The target is a thioesterase from Acetobacteraceae.

Target sequence: MANEPRLLSRATYRLWAQDRVRFGDTDRLGHVNNAKYATYFETARVELMQQVLPGPDSYFVIARIAIDFRAEIRELSTVDIGTAVTAIGRTSFTTGQAVFQGELCAATAEGVVVLVEAATRRPMPLPEALRQHLTTLAPVEG

Starting minibinder: RRIRLRLYYNLRTGRWSIVVEVEGFRSEEEVRRFKREARRFKEKGYFVSIEVHEPEEGYLVINATTSSIEDVERLLAFLSR

Predicted structure:
């Protein structure tokens, strides 16, 4: 649920990535194009994926992305992207993410990531080591 | 105005399903302008399918299907206008 209230708080997140708002990321009025938010969330997802390796015979697929665009981001600065694992299923896990610029939460996202067996292209169970790692990335409880 | 985007990827077909909810328009005129612009965007033919609905007054839903992530980017750019 991209509009979940806990996603709006920086304190919710244990895993962080940074990205820069590049000159080309904005329209001629200096507003970040909505399409570029997807890029910022991708940067954070790559950071997560680099910590969890699915093995040579599998890969991750993004089965769902929900984004709530909340506020504009200023150009020529950095953004912080928080990522939490909000649910862990049999073959998939759910991420909650938010893009911050300072104290401003500019967007939130929810994603469902599915582990897929390369040979069959079918979802496969999450290995126990991966499940254990994803648990460490759960939202910080108040 | 408020915009919510949901993207679903179908592993079997390789297509994206897109749902956009738009609300919080300031006036009926703003709604009419958005609908005209959305109709022009729909006519460009980027998507396998795209439909614009108004289930409640001032609340619009765009449902679309595409095989290309570039079409998603085009829709997001339209929504930023």

Every structure and every effect on binding here is a computer prediction, not a measurement.

## Step 1: Position 7

We begin with Leu7Tyr. Leu7, in the binder's first strand, rests against target Ile65 and shares a backbone hydrogen bond with it. The variant is predicted to lose affinity, so we keep the starting sequence. No reliable bound arrangement emerges, perhaps because the ring is too bulky here.

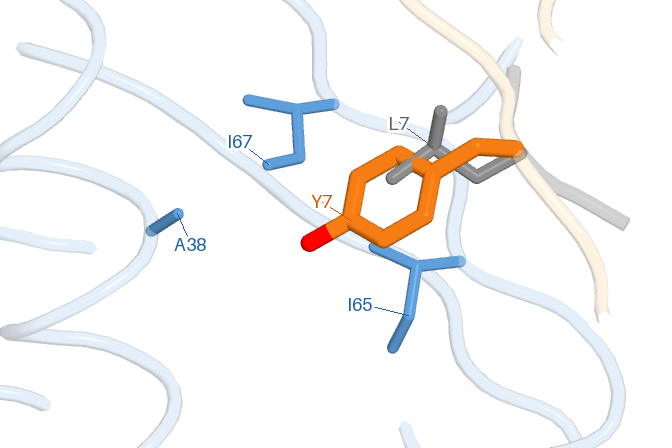
Leu7Tyr near target Ala38, Ile65 and Ile67, with the old side chain gray, the new one orange and target residues blue. Throughout, dashed lines are the polar contacts of just the one model drawn; only those that persist from model to model count as bonds in the text.

## Step 2: Alanine at 7

Leu7Ala shortens that same leucine beside target Ile65. What it produces is tighter predicted binding, and it becomes the parent sequence. The backbone bond survives, and binder Trp16 now meets Ile65, although binder Leu5 loses its packing with target Ile67. A small side chain probably leaves room for the tryptophan.

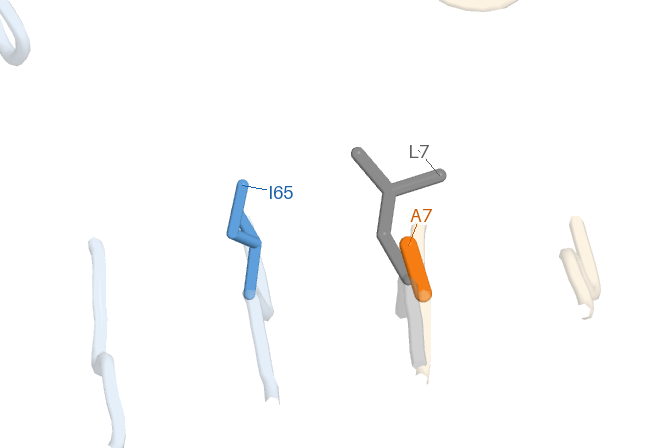
Leu7Ala beside target Ile65.

## Step 3: Position 5

Leu5Ser changes a first-strand residue whose backbone bonds to target Ile67. Our screen predicts weaker binding, and we drop it. The binder sits differently, with Ser5 bonding to the backbone of target Phe69 instead. A hydrophobic side chain may help hold the strands in register.

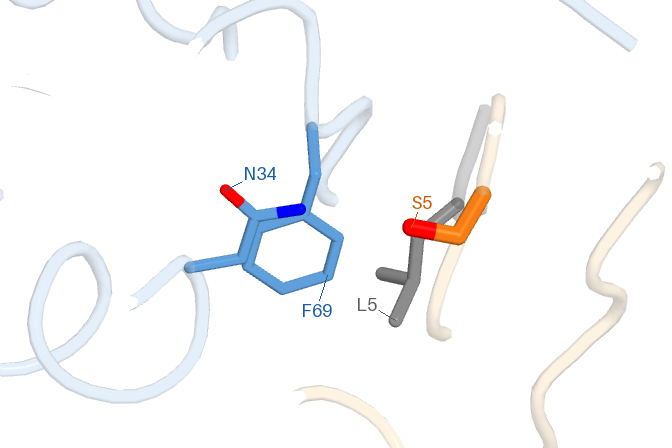
Leu5Ser near target Asn34 and Phe69, with the old binder overlaid on the new pose.

## Step 4: Strand and helix

Next comes Ile3Met + Glu73Lys. Ile3 lies against target Phe69 and bonds to its backbone, while Glu73, in the binder's second helix, grazes target Ala35. The variant is expected to gain affinity, and both substitutions enter the parent sequence. Met3 keeps the Phe69 contacts, Lys73 forms a salt bridge with target Glu42, and binder Leu5 packs against Ile67 again. Reversing the charge near an acid plausibly helps, but neither substitution is tested alone.

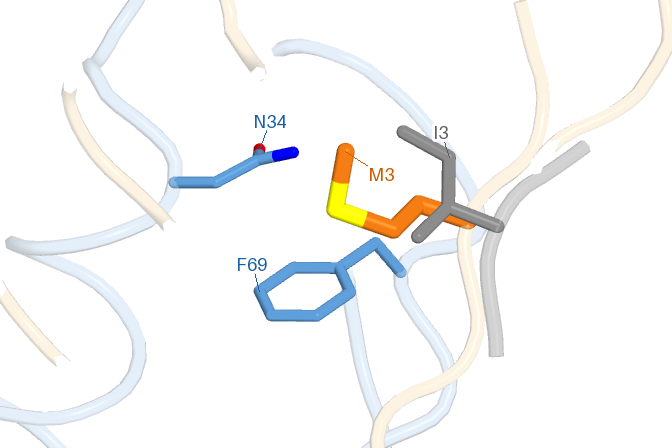
Ile3Met beside target Asn34 and Phe69.

## Step 5: Methionine at 5

Leu5Met replaces the leucine that both packs against and bonds to target Ile67. The modelled result is essentially unaltered binding, so leucine stays. Methionine makes the same contacts, as suits a flexible hydrophobic residue of similar size.

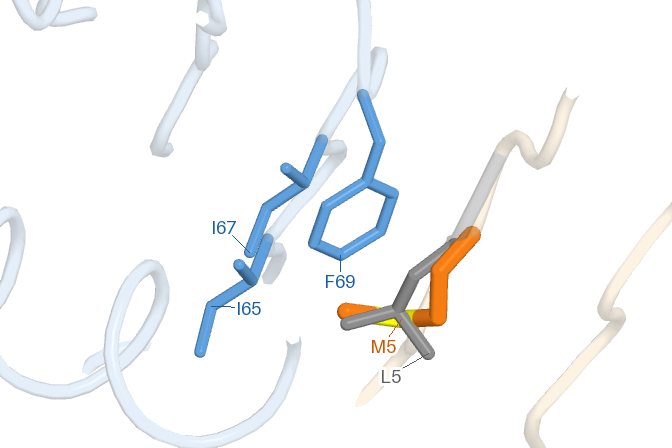
Leu5Met among target Ile65, Ile67 and Phe69.

## Step 6: The loop

Leu11Gln alters a binder loop residue touching target Val61. The screen predicts little change, and we retain leucine. Gln11 finds no lasting partner, and binder Tyr9 also leaves Val61. Meanwhile, binder Trp16 shifts from target Ile65 to Ala63, and binder Ile69 meets Ile65, which may compensate.

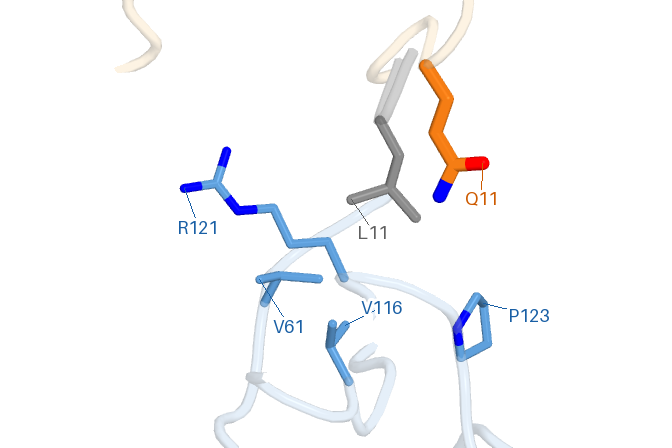
Leu11Gln near target Val61, Val116, Arg121 and Pro123.

## Step 7: The second helix

Now consider Leu76Val + Ser80Asp. Leu76 contacts target Asn34, Ala35 and Phe69, and Ser80 rests against target Asn33 and Asn34. This variant is predicted to lose a great deal of affinity, and we discard it. Val76 keeps the same partners. Asp80 hydrogen-bonds to Asn34 but sits near target Asp27. Repulsion between the acids could be responsible, as could the shorter valine.

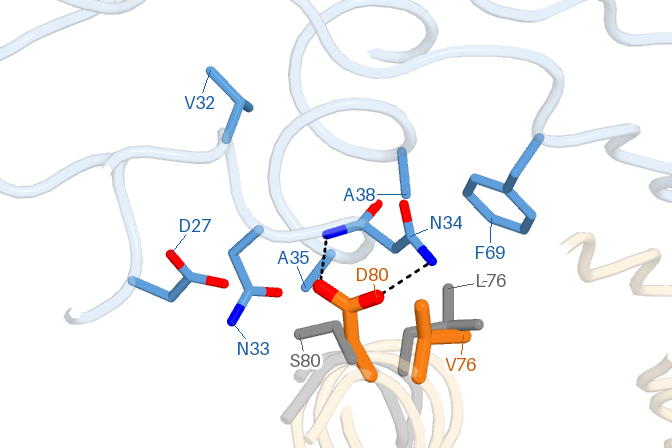
Leu76Val + Ser80Asp near target Asp27, Asn33, Asn34, Ala35 and Phe69.

## Step 8: Position 9

Tyr9Phe removes the hydroxyl from a strand residue that covers target Val61 and Ala63 and bonds to the Ala63 backbone. Computed binding is about the same, so tyrosine stays. Phenylalanine preserves all these contacts, suggesting the hydroxyl contributes little.

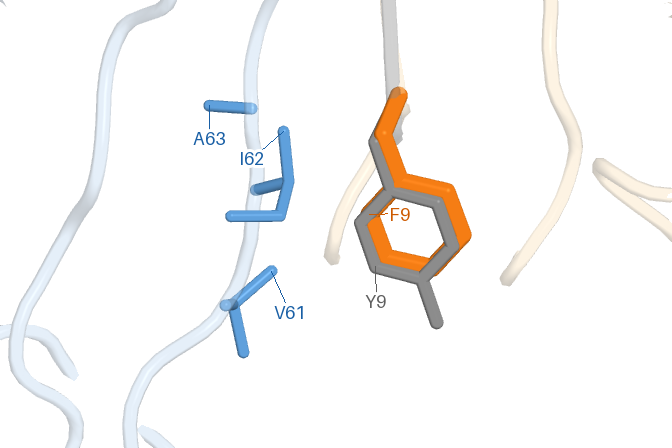
Tyr9Phe beside target Val61, Ile62 and Ala63.

## Step 9: Positions 3, 4, 8 and 69

Here we have Met3Gly + Arg4Gly + Tyr8Arg + Ile69Phe. Met3, Arg4 and Tyr8 lie against target Phe69, Asp68 and Arg64 respectively, and binder Ile69, in the second helix, brushes target Ile65. Our screen predicts weakened binding, and the parent sequence stands. The new phenylalanine packs against Ile65, but Gly3 keeps only its backbone bond, Gly4 and Arg8 make glancing contacts, and binder Leu5 stops packing on Ile67. Adjacent glycines may loosen the strand, though no single cause is isolated.

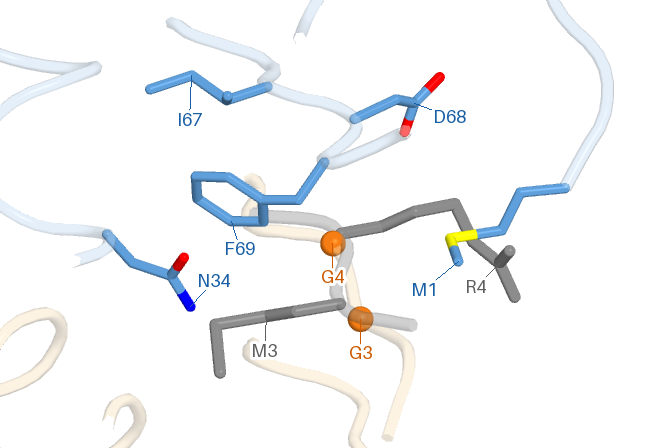
Met3Gly + Arg4Gly near target Asn34, Ile67, Asp68 and Phe69.

## Step 10: Positions 5 and 77

Leu5Phe + Ala77Leu enlarges the leucine against target Ile67 and a helix alanine that skims target Asn33 and Ala35. The variant is expected to lose affinity and is set aside. Phe5 keeps its Ile67 contacts, Leu77 reaches Asn33, and binder Met3 and Leu79 engage target Asn34. However, the salt bridge from binder Lys73 to Glu42 disappears, so the added bulk may displace the helix.

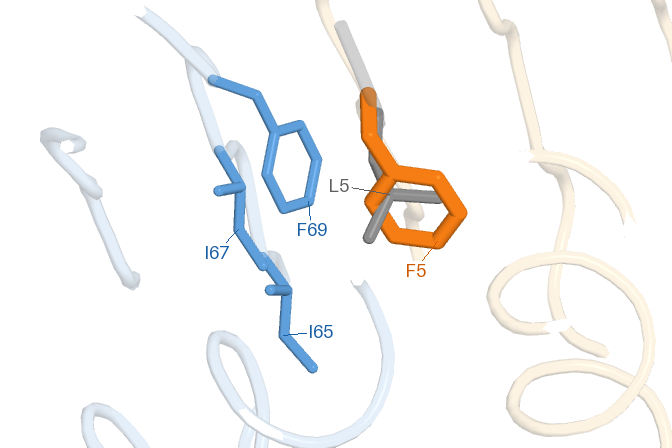
Leu5Phe among target Ile65, Ile67 and Phe69.

## Step 11: Tyrosine at 5

Leu5Tyr again replaces the leucine against target Ile67, this time alone. What it produces is much weaker predicted binding, so leucine remains. Tyr5 keeps the Ile67 contacts and adds target Ile65, while binder Met3 reaches target Asn34. These contacts do not explain the loss, though a large ring with a polar tip may fit poorly among hydrophobic neighbours.

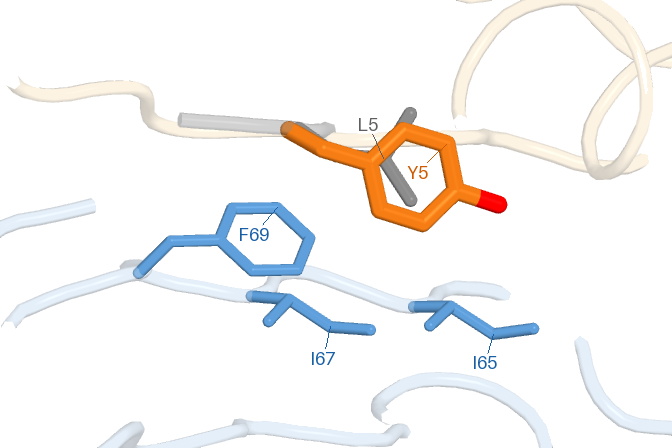
Leu5Tyr among target Ile65, Ile67 and Phe69.

## Step 12: Position 73

Lys73Arg swaps the helix residue that forms the salt bridge to target Glu42. The screen predicts weaker binding, and we keep lysine. The bridge persists, but binder Leu5 loses its packing with Ile67 as Met3 picks up Asn34. Shape, as well as charge, seems to matter.

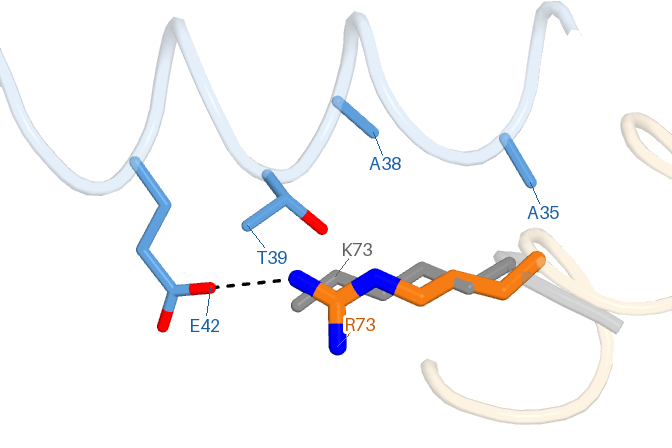
Lys73Arg near target Ala35, Ala38, Thr39 and Glu42.

## Step 13: Positions 3 and 8

Met3Trp + Tyr8Met changes the strand residues lying against target Phe69 and Arg64. This variant is predicted to lose affinity sharply, and we reject it. The model gives no dependable placement for the binder. Tryptophan might crowd Phe69, but we cannot separate the substitutions.

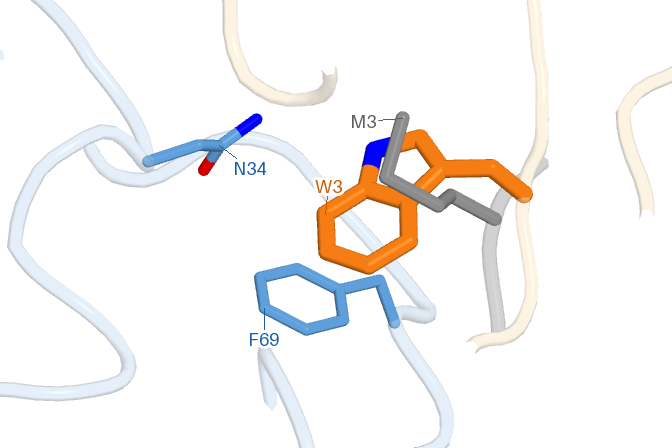
Met3Trp near target Asn34 and Phe69.

## Step 14: Isoleucine at 9

Tyr9Ile removes the ring over target Val61 and Ala63. Modelled binding is roughly unaltered, and the parent sequence stays. Ile9 gives up Val61 but keeps both packing and backbone bonding with Ala63, so an aromatic ring appears optional.

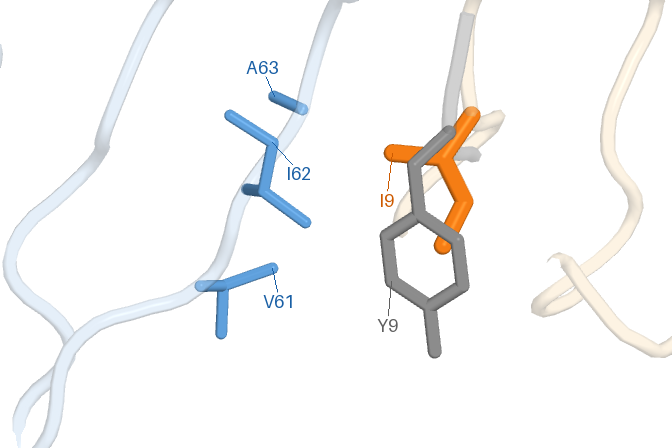
Tyr9Ile beside target Val61, Ile62 and Ala63.

## Step 15: Positions 4, 5, 16 and 76

Take Arg4Lys + Leu5Met + Trp16Tyr + Leu76Met. Arg4 and Leu5 touch target Asp68 and Ile67, Trp16 in the second strand covers target Ile62 and Ile65, and Leu76 meets target Asn34, Ala35 and Phe69. Our screen predicts far weaker binding, so none is retained. Lys4 and Met5 keep their partners and Met76 adds target Ala38, but Tyr16 only grazes Ile62. Since Leu5Met alone is neutral, the lost tryptophan packing is a reasonable, unproven suspect.

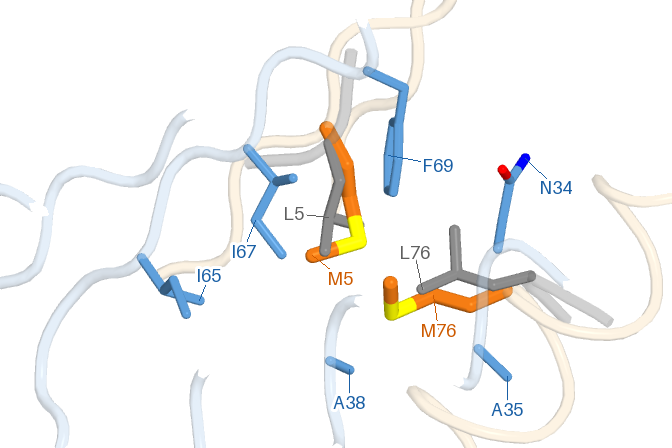
Leu76Met + Leu5Met near target Asn34, Ala35, Ala38, Ile65, Ile67 and Phe69.

## Step 16: Position 21

Glu21Arg changes a second-strand residue with no consistent target contact. The variant is expected to gain affinity and becomes the parent sequence. Arg21 also stays clear of the target, but the salt bridge to target Asp68 passes from binder Arg2 to Arg6. The effect looks indirect: perhaps removing a nearby acid frees Arg6.

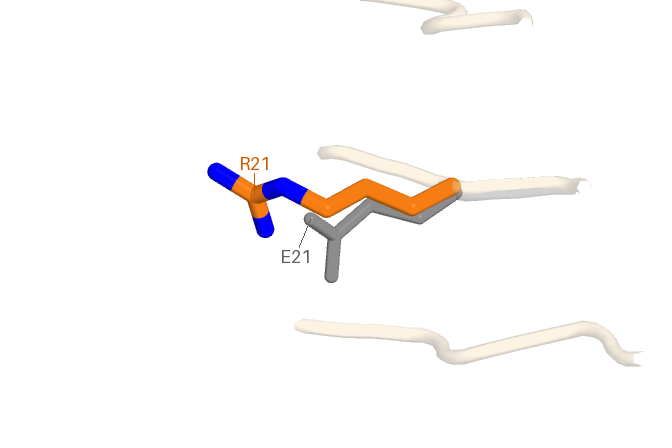
Glu21Arg, with no target residue close enough to show.

## Step 17: Positions 4, 9, 76 and 77

Next is Arg4Ile + Tyr9Asp + Leu76Ile + Ala77Ser. Arg4 touches target Asp68, Tyr9 covers target Val61 and Ala63, Leu76 meets target Asn34, Ala35 and Phe69, and Ala77 skims target Asn33 and Ala35. The computed result is much weaker binding, and we discard the set. Ile76 keeps its partners, and Ser77 and binder Ser80 hydrogen-bond to Asn33 and Asn34. But Ile4 hardly contacts Asp68, Asp9 retains only its backbone bond, binder Leu5 and Leu11 lose packing, and the Asp68 bridge reverts to Arg2. An acid on the hydrophobic Val61 patch is one plausible cause.

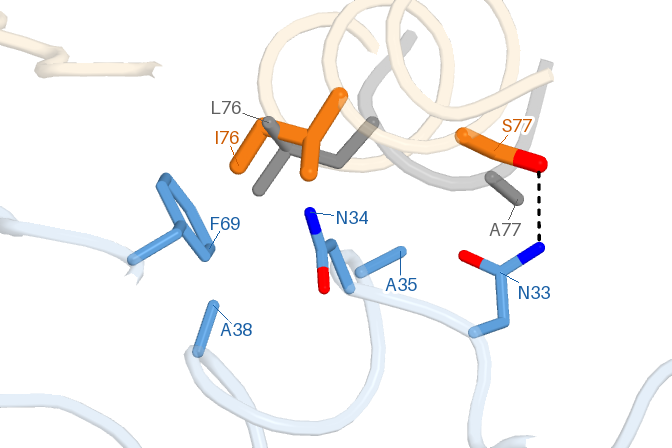
Leu76Ile + Ala77Ser near target Asn33, Asn34, Ala35, Ala38 and Phe69.

## Step 18: Positions 8, 69, 77 and 80

Now we try Tyr8Asn + Ile69Phe + Ala77Ser + Ser80Gly. In this parent sequence, Tyr8 grazes target Ala63, Ile69 packs against target Ile65, Ala77 skims target Asn33 and Ala35, and Ser80 touches Asn33 and bonds to the target's Asn34 backbone. Our screen predicts stronger binding, and all are kept. Asn8 hydrogen-bonds to target Arg64 and Ser77 to Asn33, binder Phe69 maintains the Ile65 contact, and Gly80 only brushes Asn34. The new polar bonds may help, but Ile69Phe and Ala77Ser also appear in unfavorable sets, so credit belongs to the combination.

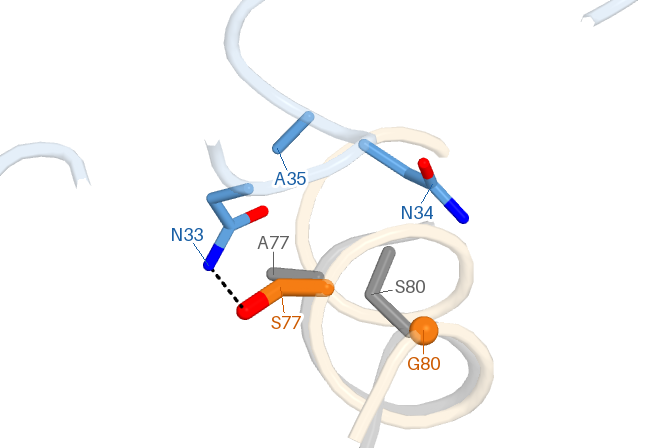
Ser80Gly + Ala77Ser beside target Asn33, Asn34 and Ala35.

## What the predictions favor

That variant is the best overall, predicted to bind far better than the start through a confidently modelled interface. It carries Ile3Met + Leu7Ala + Tyr8Asn + Glu21Arg + Ile69Phe + Glu73Lys + Ala77Ser + Ser80Gly.

Final sequence: RRMRLRANYNLRTGRWSIVVRVEGFRSEEEVRRFKREARRFKEKGYFVSIEVHEPEEGYLVINATTSSFEDVKRLLSFLGR

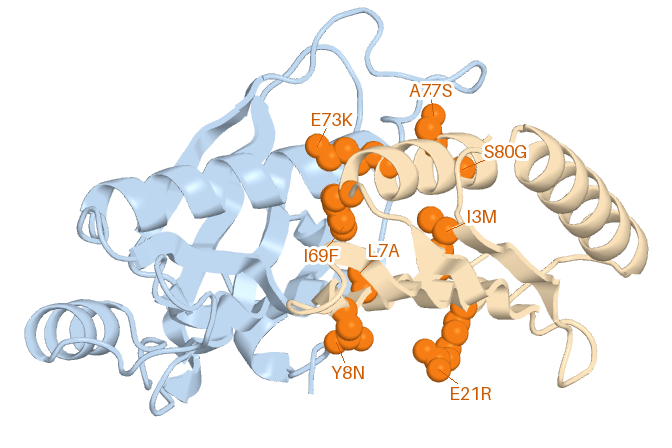
The final complex, with the target pale blue, the binder pale orange and side chains changed from the start as orange spheres.

The predictions favor a binder strand whose positions 3, 5, 7 and 9 pair with the backbone of target Phe69, Ile67, Ile65 and Ala63. They favor methionine at 3 in the combination tested, leucine or methionine at 5, a small residue at 7, and tyrosine, phenylalanine or isoleucine at 9. Binder Trp16 and Phe69 add hydrophobic cover over target Ile65, while position 11 tolerates a polar residue.

Around this core, the preferred design pairs binder Lys73 with target Glu42, Arg6 with Asp68, Asn8 with Arg64 and Ser77 with Asn33, and has arginine at 21, away from the interface. Binder Leu76 is worth keeping against target Asn34 and Phe69, although its replacements are never tested alone.

The predictions argue against tyrosine at 5 or 7, serine at 5 and arginine at 73. Less certainly, because they come in combinations, they also disfavor phenylalanine at 5, tryptophan at 3, glycines at 3 and 4, tyrosine at 16, and aspartate at 9 or 80.